# Reading a minibinder's interface with RecX

The target is the regulatory protein RecX from Bacteroidota, possibly a single domain of it: MKTERAYSIEEAKRKLEGYCAYQDRCHKEVVAKLREMRMIPEAIDQIVVHLIQENFLNEERFAQSFARGKFSIKKWGRNRIVSELKQRNISKYNIATALKEIDPEDYLKTLDALAEKRLAQITERNPQKRKKKLADYLLYRGWESHLVYEKLKELVP

The starting design is a 76-residue minibinder: MTYEALMRRFSRALRRAEALLRRAPGVDARFFKESFEAFPDKVDANPEEVRALVRDYASRLERHEKILARLERELQ

This is the structural model for those sequences.
Amino acid sequence: MKTERAYSIEEAKRKLEGYCAYQDRCHKEVVAKLREMRMIPEAIDQIVVHLIQENFLNEERFAQSFARGKFSIKKWGRNRIVSELKQRNISKYNIATALKEIDPEDYLKTLDALAEKRLAQITERNPQKRKKKLADYLLYRGWESHLVYEKLKELVP
Amino acid sequence: MTYEALMRRFSRALRRAEALLRRAPGVDARFFKESFEAFPDKVDANPEEVRALVRDYASRLERHEKILARLERELQ
């Protein structure tokens, strides 16, 4: 059982500045953190306003950073990036802006490289089962079905 | 911002954080050290990964520098 102490608004502001500085946060995350700290709704609003005004919290920046990171490092396709941003209540406008951070040429090159690398790792010898394993992998990562199936035709005769 | 420019800026911020630790016990500079350790070897990363990491870390560093500046003012 934890003993919890009340945070003053100033203490909560400082703590949330650090929380937002460590990595970009969305509004949903910030509110959840403040609720964990037992802040009342009026204090939450005041602190959120402070974080926005001081640019510690920025939903467009969060969405852009999320898209860049998930694409470039985790090799997620757009469908998964969009789905995850929607779950975080990111606006359709900010989702659209975030997707612009992904260069269209880099997107296709990444799919090509990812598909080739994954195919080389699949030990299944049956061509139809190899196609299914590669398709399932790419679709789960959020790559668009038309791109996935065109790539399969190219790589798994 | 280039990877080299970012690393110089991180080093300066780390020195500022360490100076604060000597004057105000409880100031935590571990974020900066963890960030250096997590940053991938630039030689081995592809260019798009490097660009994404540089943008992300530069943005996070800027927010930390705001916190450091406030703490420095409080110690004066």

The site is mostly helical. It includes the target's stretch from E11 to Y22, loop residues such as D24 and F56, and a patch from R61 to I73. The starting binder meets it mainly with helix 4.

All structures here are models, and every effect on binding is calculated from them rather than measured. Each mutant is compared with the baseline, the best design up to that point.

## R63L

What does leucine do in place of this helix 4 arginine? Predicted binding is essentially unchanged, and the baseline stays. R63 forms a salt bridge with the target's D24 and a hydrogen bond to its C20 backbone, but also sits near its positive R61. Leucine gives up attraction and repulsion together, which may cancel, while still resting against target A21 and F56.

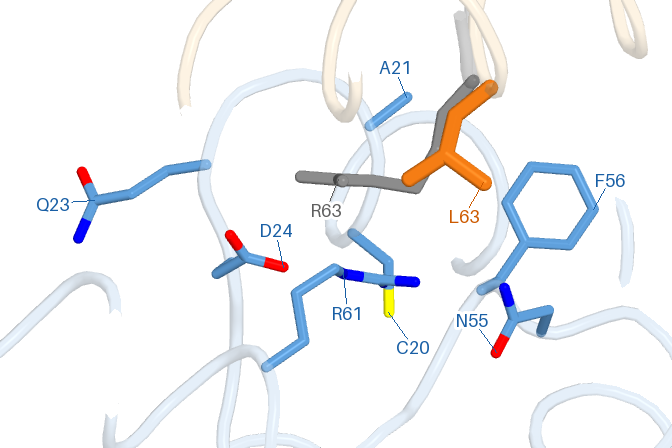
R63L beside target C20, A21, D24, F56 and R61, with the old side chain gray, the new one orange and target residues blue. Only one of the repeated predictions is pictured each time, with dashes for its possible hydrogen bonds; the discussion ignores those that don't recur across predictions.

## I67V

Does one methyl group matter, a turn further along helix 4? The mutant is predicted to bind more weakly. Isoleucine spans the target's E17 and F56, whereas valine reaches only F56. A new hydrogen bond from binder H64 to the target's A21 backbone does not make up the difference.

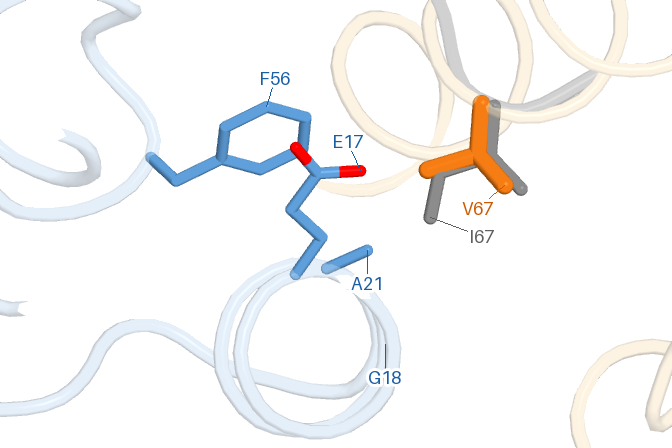
I67V with target E17, G18, A21 and F56.

## H64M and I67P

How does helix 4 take methionine and proline together? The pair is strongly disfavored by the calculation. The old residues touch target A21, E17 and F56, but the mutant cannot be placed reliably at all. Helix-breaking proline is the likely culprit, though the swaps are not separated.

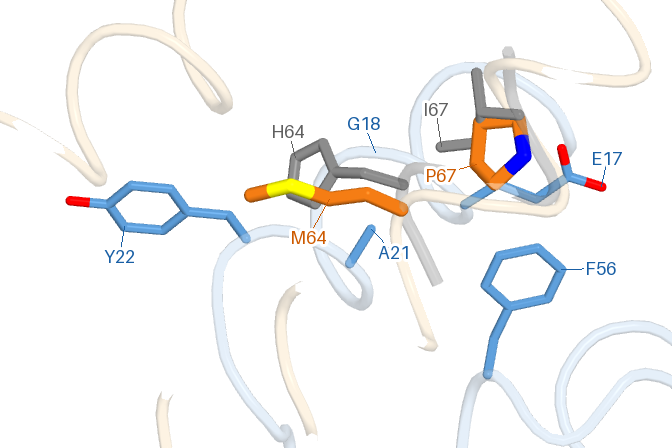
H64M and I67P with target E17, A21, Y22 and F56.

## V27A and A45S

What comes of a swap at each end of helix 2? Predicted binding is greatly improved, and this mutant becomes the baseline. Neither position holds a consistent target contact, before or after. Yet the binder settles differently: its F31 meets target K15, E49 meets I73, and L53 meets R68, while its E48 no longer lies near the similarly charged target D106. The benefit appears indirect and cannot be assigned to either swap alone.

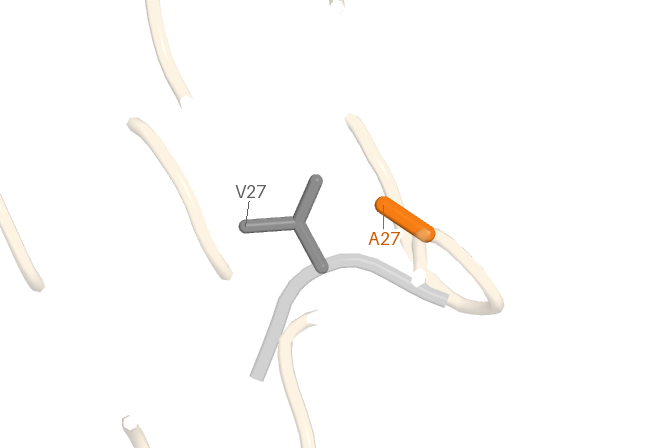
V27A, with the old binder overlaid on the new pose and no target residue near enough to draw.

## S35E and I67Q

Can helix 2 take a glutamate while helix 4 takes a glutamine? Together they are predicted to be very harmful. S35 nestles against the target's G18 and hydrogen-bonds to its backbone, whereas glutamate only grazes G18 and Y22. Q67 trades isoleucine's hold on target E17 and F56 for faint contacts around R14 to A21. Either loss could matter.

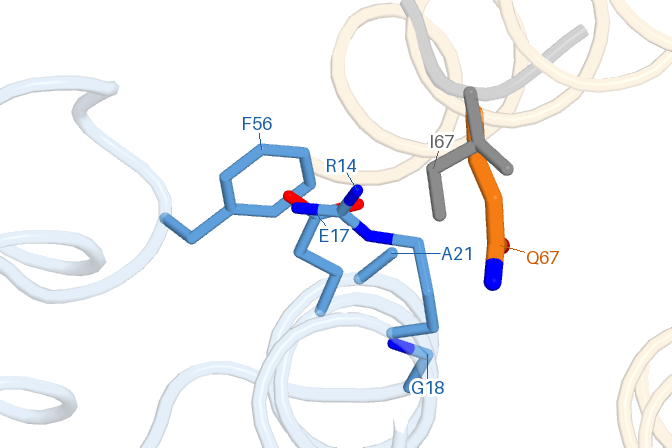
I67Q with target R14, E17, G18, A21 and F56.

## L53F

Is there room for phenylalanine in the loop before helix 4? The calculation strongly disfavors it. Leucine lies against the target's R68, G69 and I73, and phenylalanine keeps none of these contacts. Both are hydrophobic, so shape probably decides the fit.

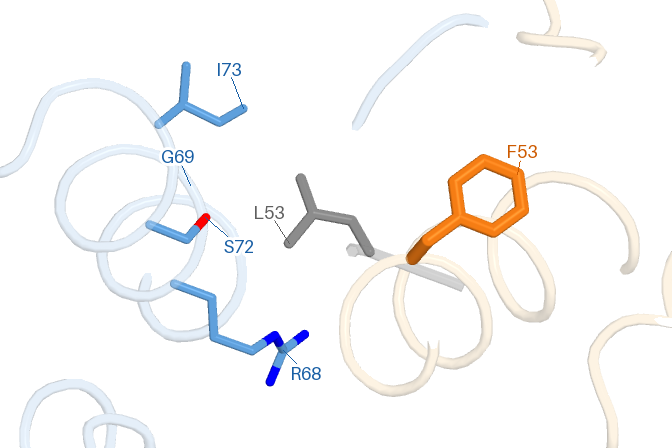
L53F with target R68, G69, S72 and I73.

## R63M and R70Q

What if both these helix 4 arginines become neutral? The mutant is predicted to bind much more weakly. M63 still touches target C20, A21 and F56 but loses the D24 salt bridge and the backbone hydrogen bond. Q70 loses the salt bridge to target E17 and only brushes R14. The earlier tolerance of R63L casts suspicion on R70Q, but that involved another residue and another baseline.

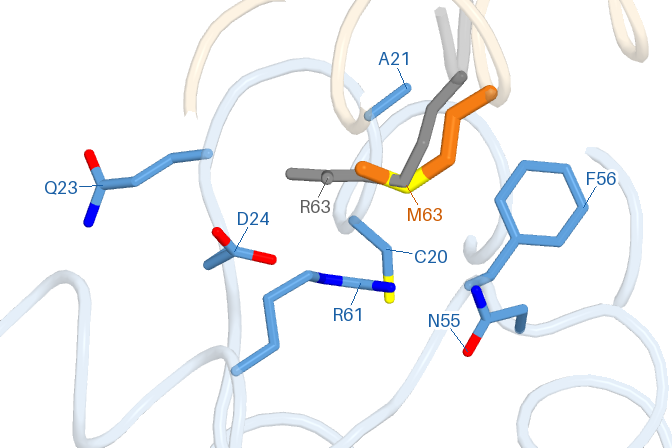
R63M with target C20, A21, D24, F56 and R61.

## S35Q

How does glutamine fare at position 35, with nothing else changed? Predicted binding is sharply reduced. Serine's hydrogen bond and close fit at target G18 give way to a glancing touch on Y22, and binder L53 slips off target R68 and G69. Glycine lets a partner approach its backbone closely, which plausibly suits a short side chain.

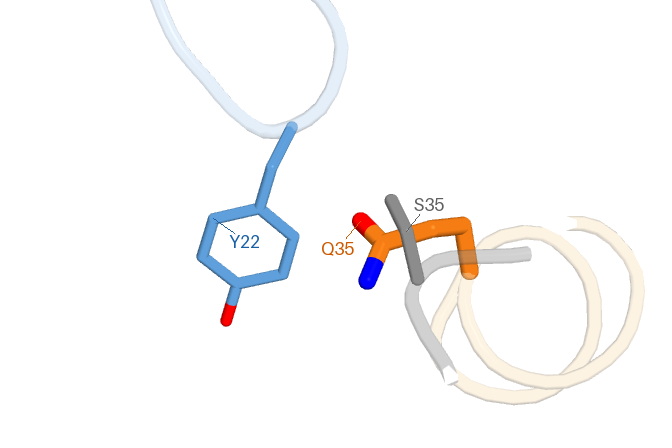
S35Q near target Y22, with the old binder overlaid on the new pose.

## F39Y and E49R

What follows from adding a hydroxyl in helix 2 and reversing a charge in helix 3? The combination is predicted to be very harmful. F39's light touch on target Y22 disappears with tyrosine, and R49 skims target S72 where glutamate leaned on I73. The binder moves, its L53 leaving target R68 and G69. The blame cannot be divided between the swaps.

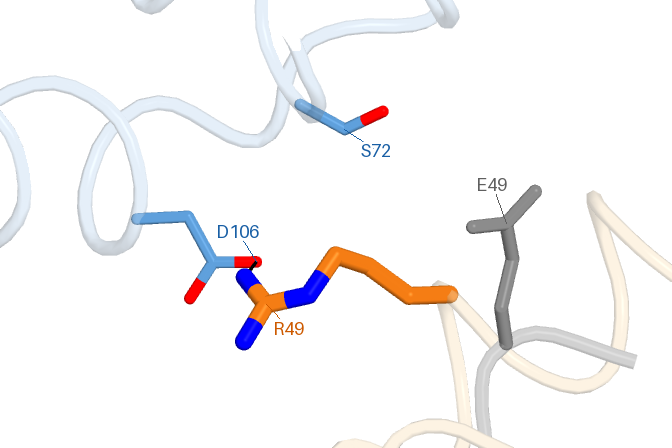
E49R with target S72 and D106, the old binder overlaid on the new pose.

## S35K

And what about lysine at position 35? This mutant is predicted to bind far more weakly. Lysine lies against target Y22 but abandons G18, and a new salt bridge from binder E74 to target R14 does not rescue it. Acidic, neutral and basic replacements all lose serine's hydrogen bond, suggesting that length matters more than charge.

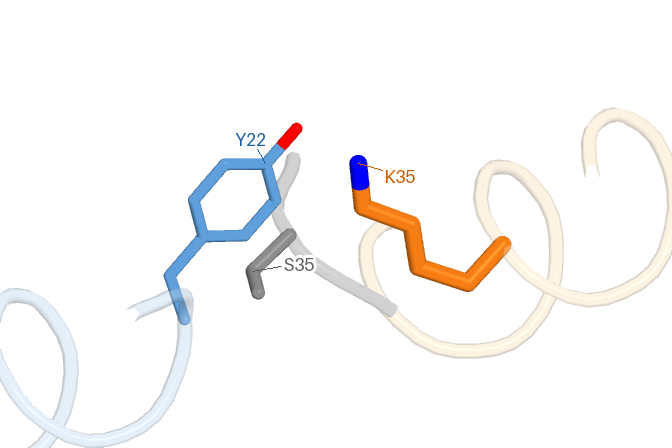
S35K near target Y22, with the old binder overlaid on the new pose.

## L53P

Does proline suit the loop before helix 4? Predicted binding is greatly reduced. Like phenylalanine, proline loses leucine's contacts with target R68, G69 and I73. Neither ring seems able to imitate a flexible, branched side chain on this patch.

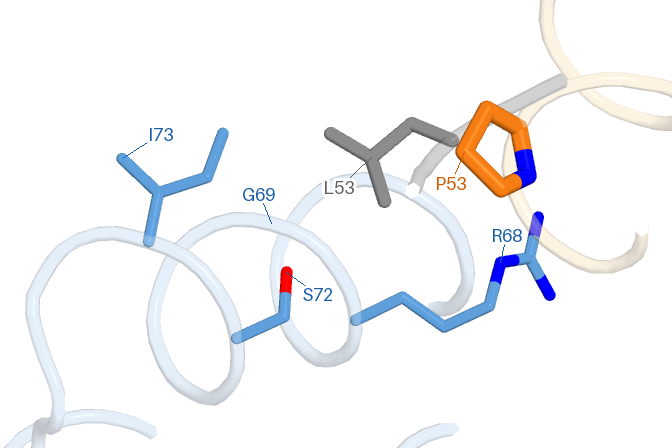
L53P with target R68, G69, S72 and I73.

## P25S

What happens when serine replaces proline in the loop before helix 2? The swap is favored by the calculation and joins V27A and A45S in the baseline. Neither residue consistently touches the target, and binder K66 even loses some contact with target E54, so the contacts do not explain the gain. A freer loop might help helix 2 settle.

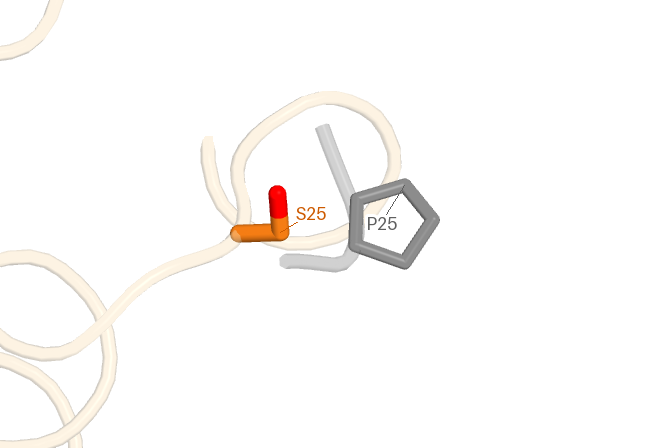
P25S, with the old binder overlaid on the new pose and no target residue near enough to draw.

## E49Y

How does an aromatic ring do in helix 3? It is predicted to be harmful. Tyrosine rests on target I73 just as glutamate does, adding no new partner. Meanwhile binder F31 loses target Y7 and E11, so the cost may be paid elsewhere in the interface.

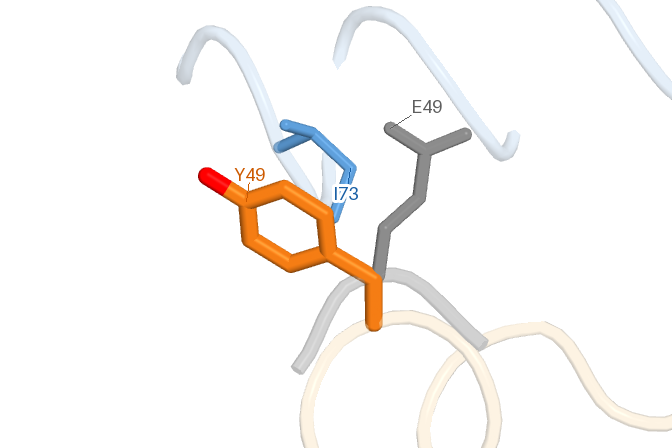
E49Y with target I73.

## I67V on the current baseline

Does valine at 67 behave differently now that the baseline has changed? It is disfavored again, this time strongly. Valine keeps target F56 and loses E17. Helix 2 also loosens: binder D28 loses its close fit with target R14, F31 leaves K15, and S35 drops its hydrogen bond to G18.

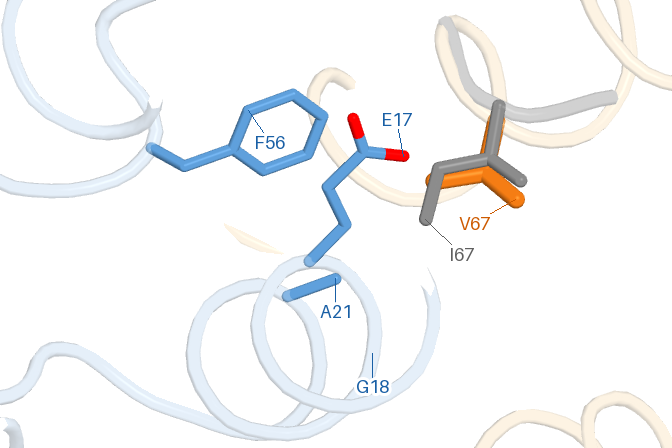
I67V with target E17, G18, A21 and F56.

## F39N and I67A

What if two large hydrophobic residues shrink at once? The calculation strongly disfavors the mutant. In the baseline, F39 covers target Y22 and I67 covers E17 and F56. With asparagine and alanine, no dependable binding arrangement emerges, perhaps because both helices lose nonpolar support together.

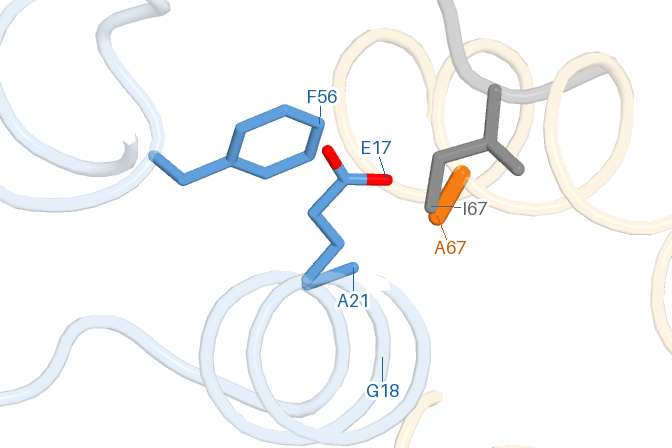
I67A with target E17, G18, A21 and F56.

## A5D and I67V

Does an aspartate in helix 1 change the answer for valine? Predicted binding is again much reduced. Position 5 stays off the interface. Valine here keeps both target E17 and F56, so losing E17 cannot be the whole explanation for its showing. Helix 2 again loosens, with binder F31 leaving target Y7 and E11, though A5D may share responsibility.

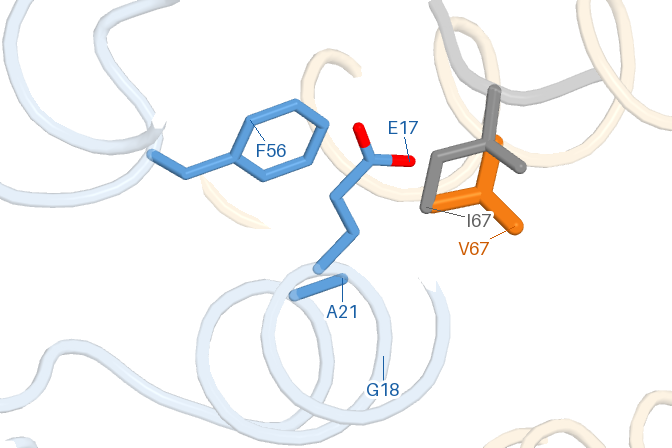
I67V, from the mutant also carrying A5D, with target E17, G18, A21 and F56.

## E18S

What does serine do in place of this helix 1 glutamate? The swap is predicted to be very harmful. Neither side chain engages the target, yet binder D28 and F31 lose their snug fit against target R14, and F31 also leaves E11. Serine supports helices less well than glutamate, so it may unsettle the fold behind helix 2.

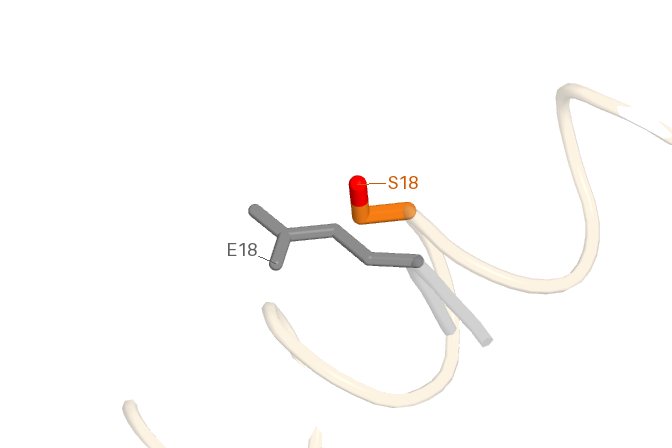
E18S, with no target residue near enough to draw.

## E18S and A24K

Does a lysine in the following loop alter that result? This mutant too is predicted to bind much more weakly. Neither position has a lasting target contact, old or new. Binder F31 gains target G18 but loses Y7 and E11. Since E18S alone is already costly, lysine's own effect is unclear.

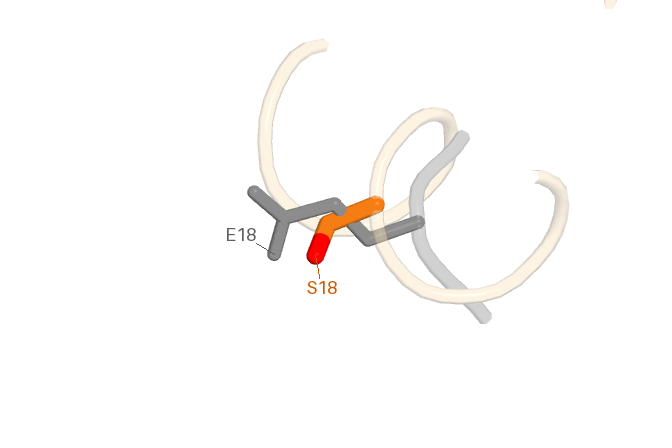
E18S, from the mutant also carrying A24K, with no target residue near enough to draw.

## F31R and A38S

How does helix 2 respond to a more polar face? Predicted binding is reduced. F31 spreads across target Y7, E11, R14 and K15, presumably using the nonpolar parts of their side chains, while arginine retains only K15. Serine at 38 merely grazes the target Y22 that alanine sits against, and binder S35 loses target G18. Either swap may contribute.

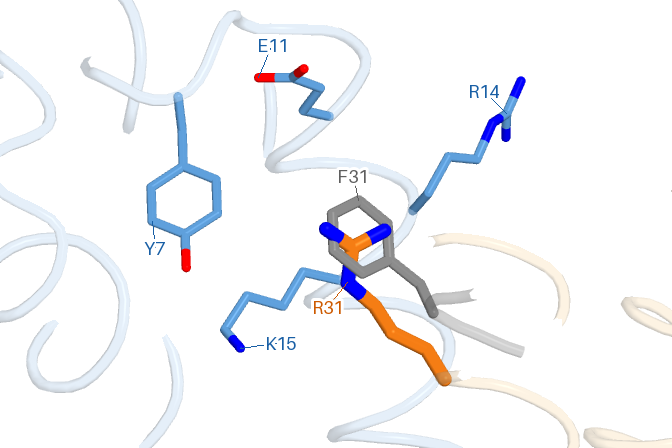
F31R with target Y7, E11, R14 and K15.

## What RecX asks of a binder

The best design carries P25S, V27A and A45S, and is predicted to bind much more tightly than the start, with a confidently modelled interface: MTYEALMRRFSRALRRAEALLRRASGADARFFKESFEAFPDKVDSNPEEVRALVRDYASRLERHEKILARLERELQ

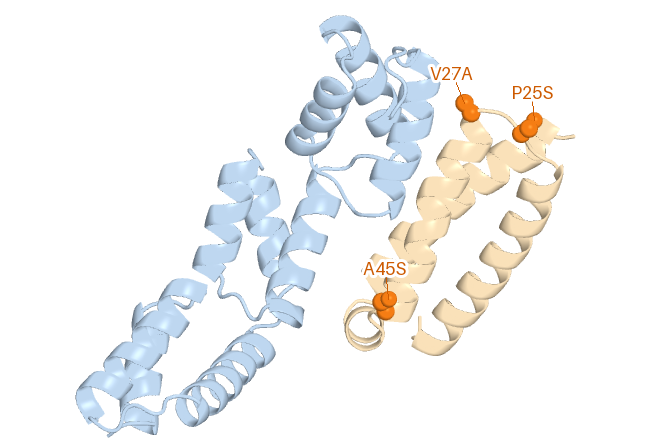
The final complex, with the target pale blue, the binder pale orange and side chains that differ from the start as orange spheres.

The predictions favor a binder that engages with both helix 2 and helix 4. The clearest preferences are for a small hydrogen-bonding serine at 35 against target G18, leucine at 53 against target R68, G69 and I73, and isoleucine at 67 against target E17 and F56. Nonpolar F31 by the target's Y7 to K15, and A38 and F39 on its Y22, also look worth keeping, although they change only in paired swaps.

Salt bridges accompany these contacts in the model: binder D28 to target R14, E34 to K15, R55 to E101, D56 to R68, R63 to D24, K66 to E54 and R70 to E17. They need not all be essential, since leucine at 63 is predicted to be harmless in the starting design.

The calculations argue against long side chains at 35, rings at 53, shortening I67, tyrosine at 49 and serine at 18. They also reward attention to residues outside the interface, since every retained swap lies there, near an end of helix 2, where it may influence how that helix meets RecX.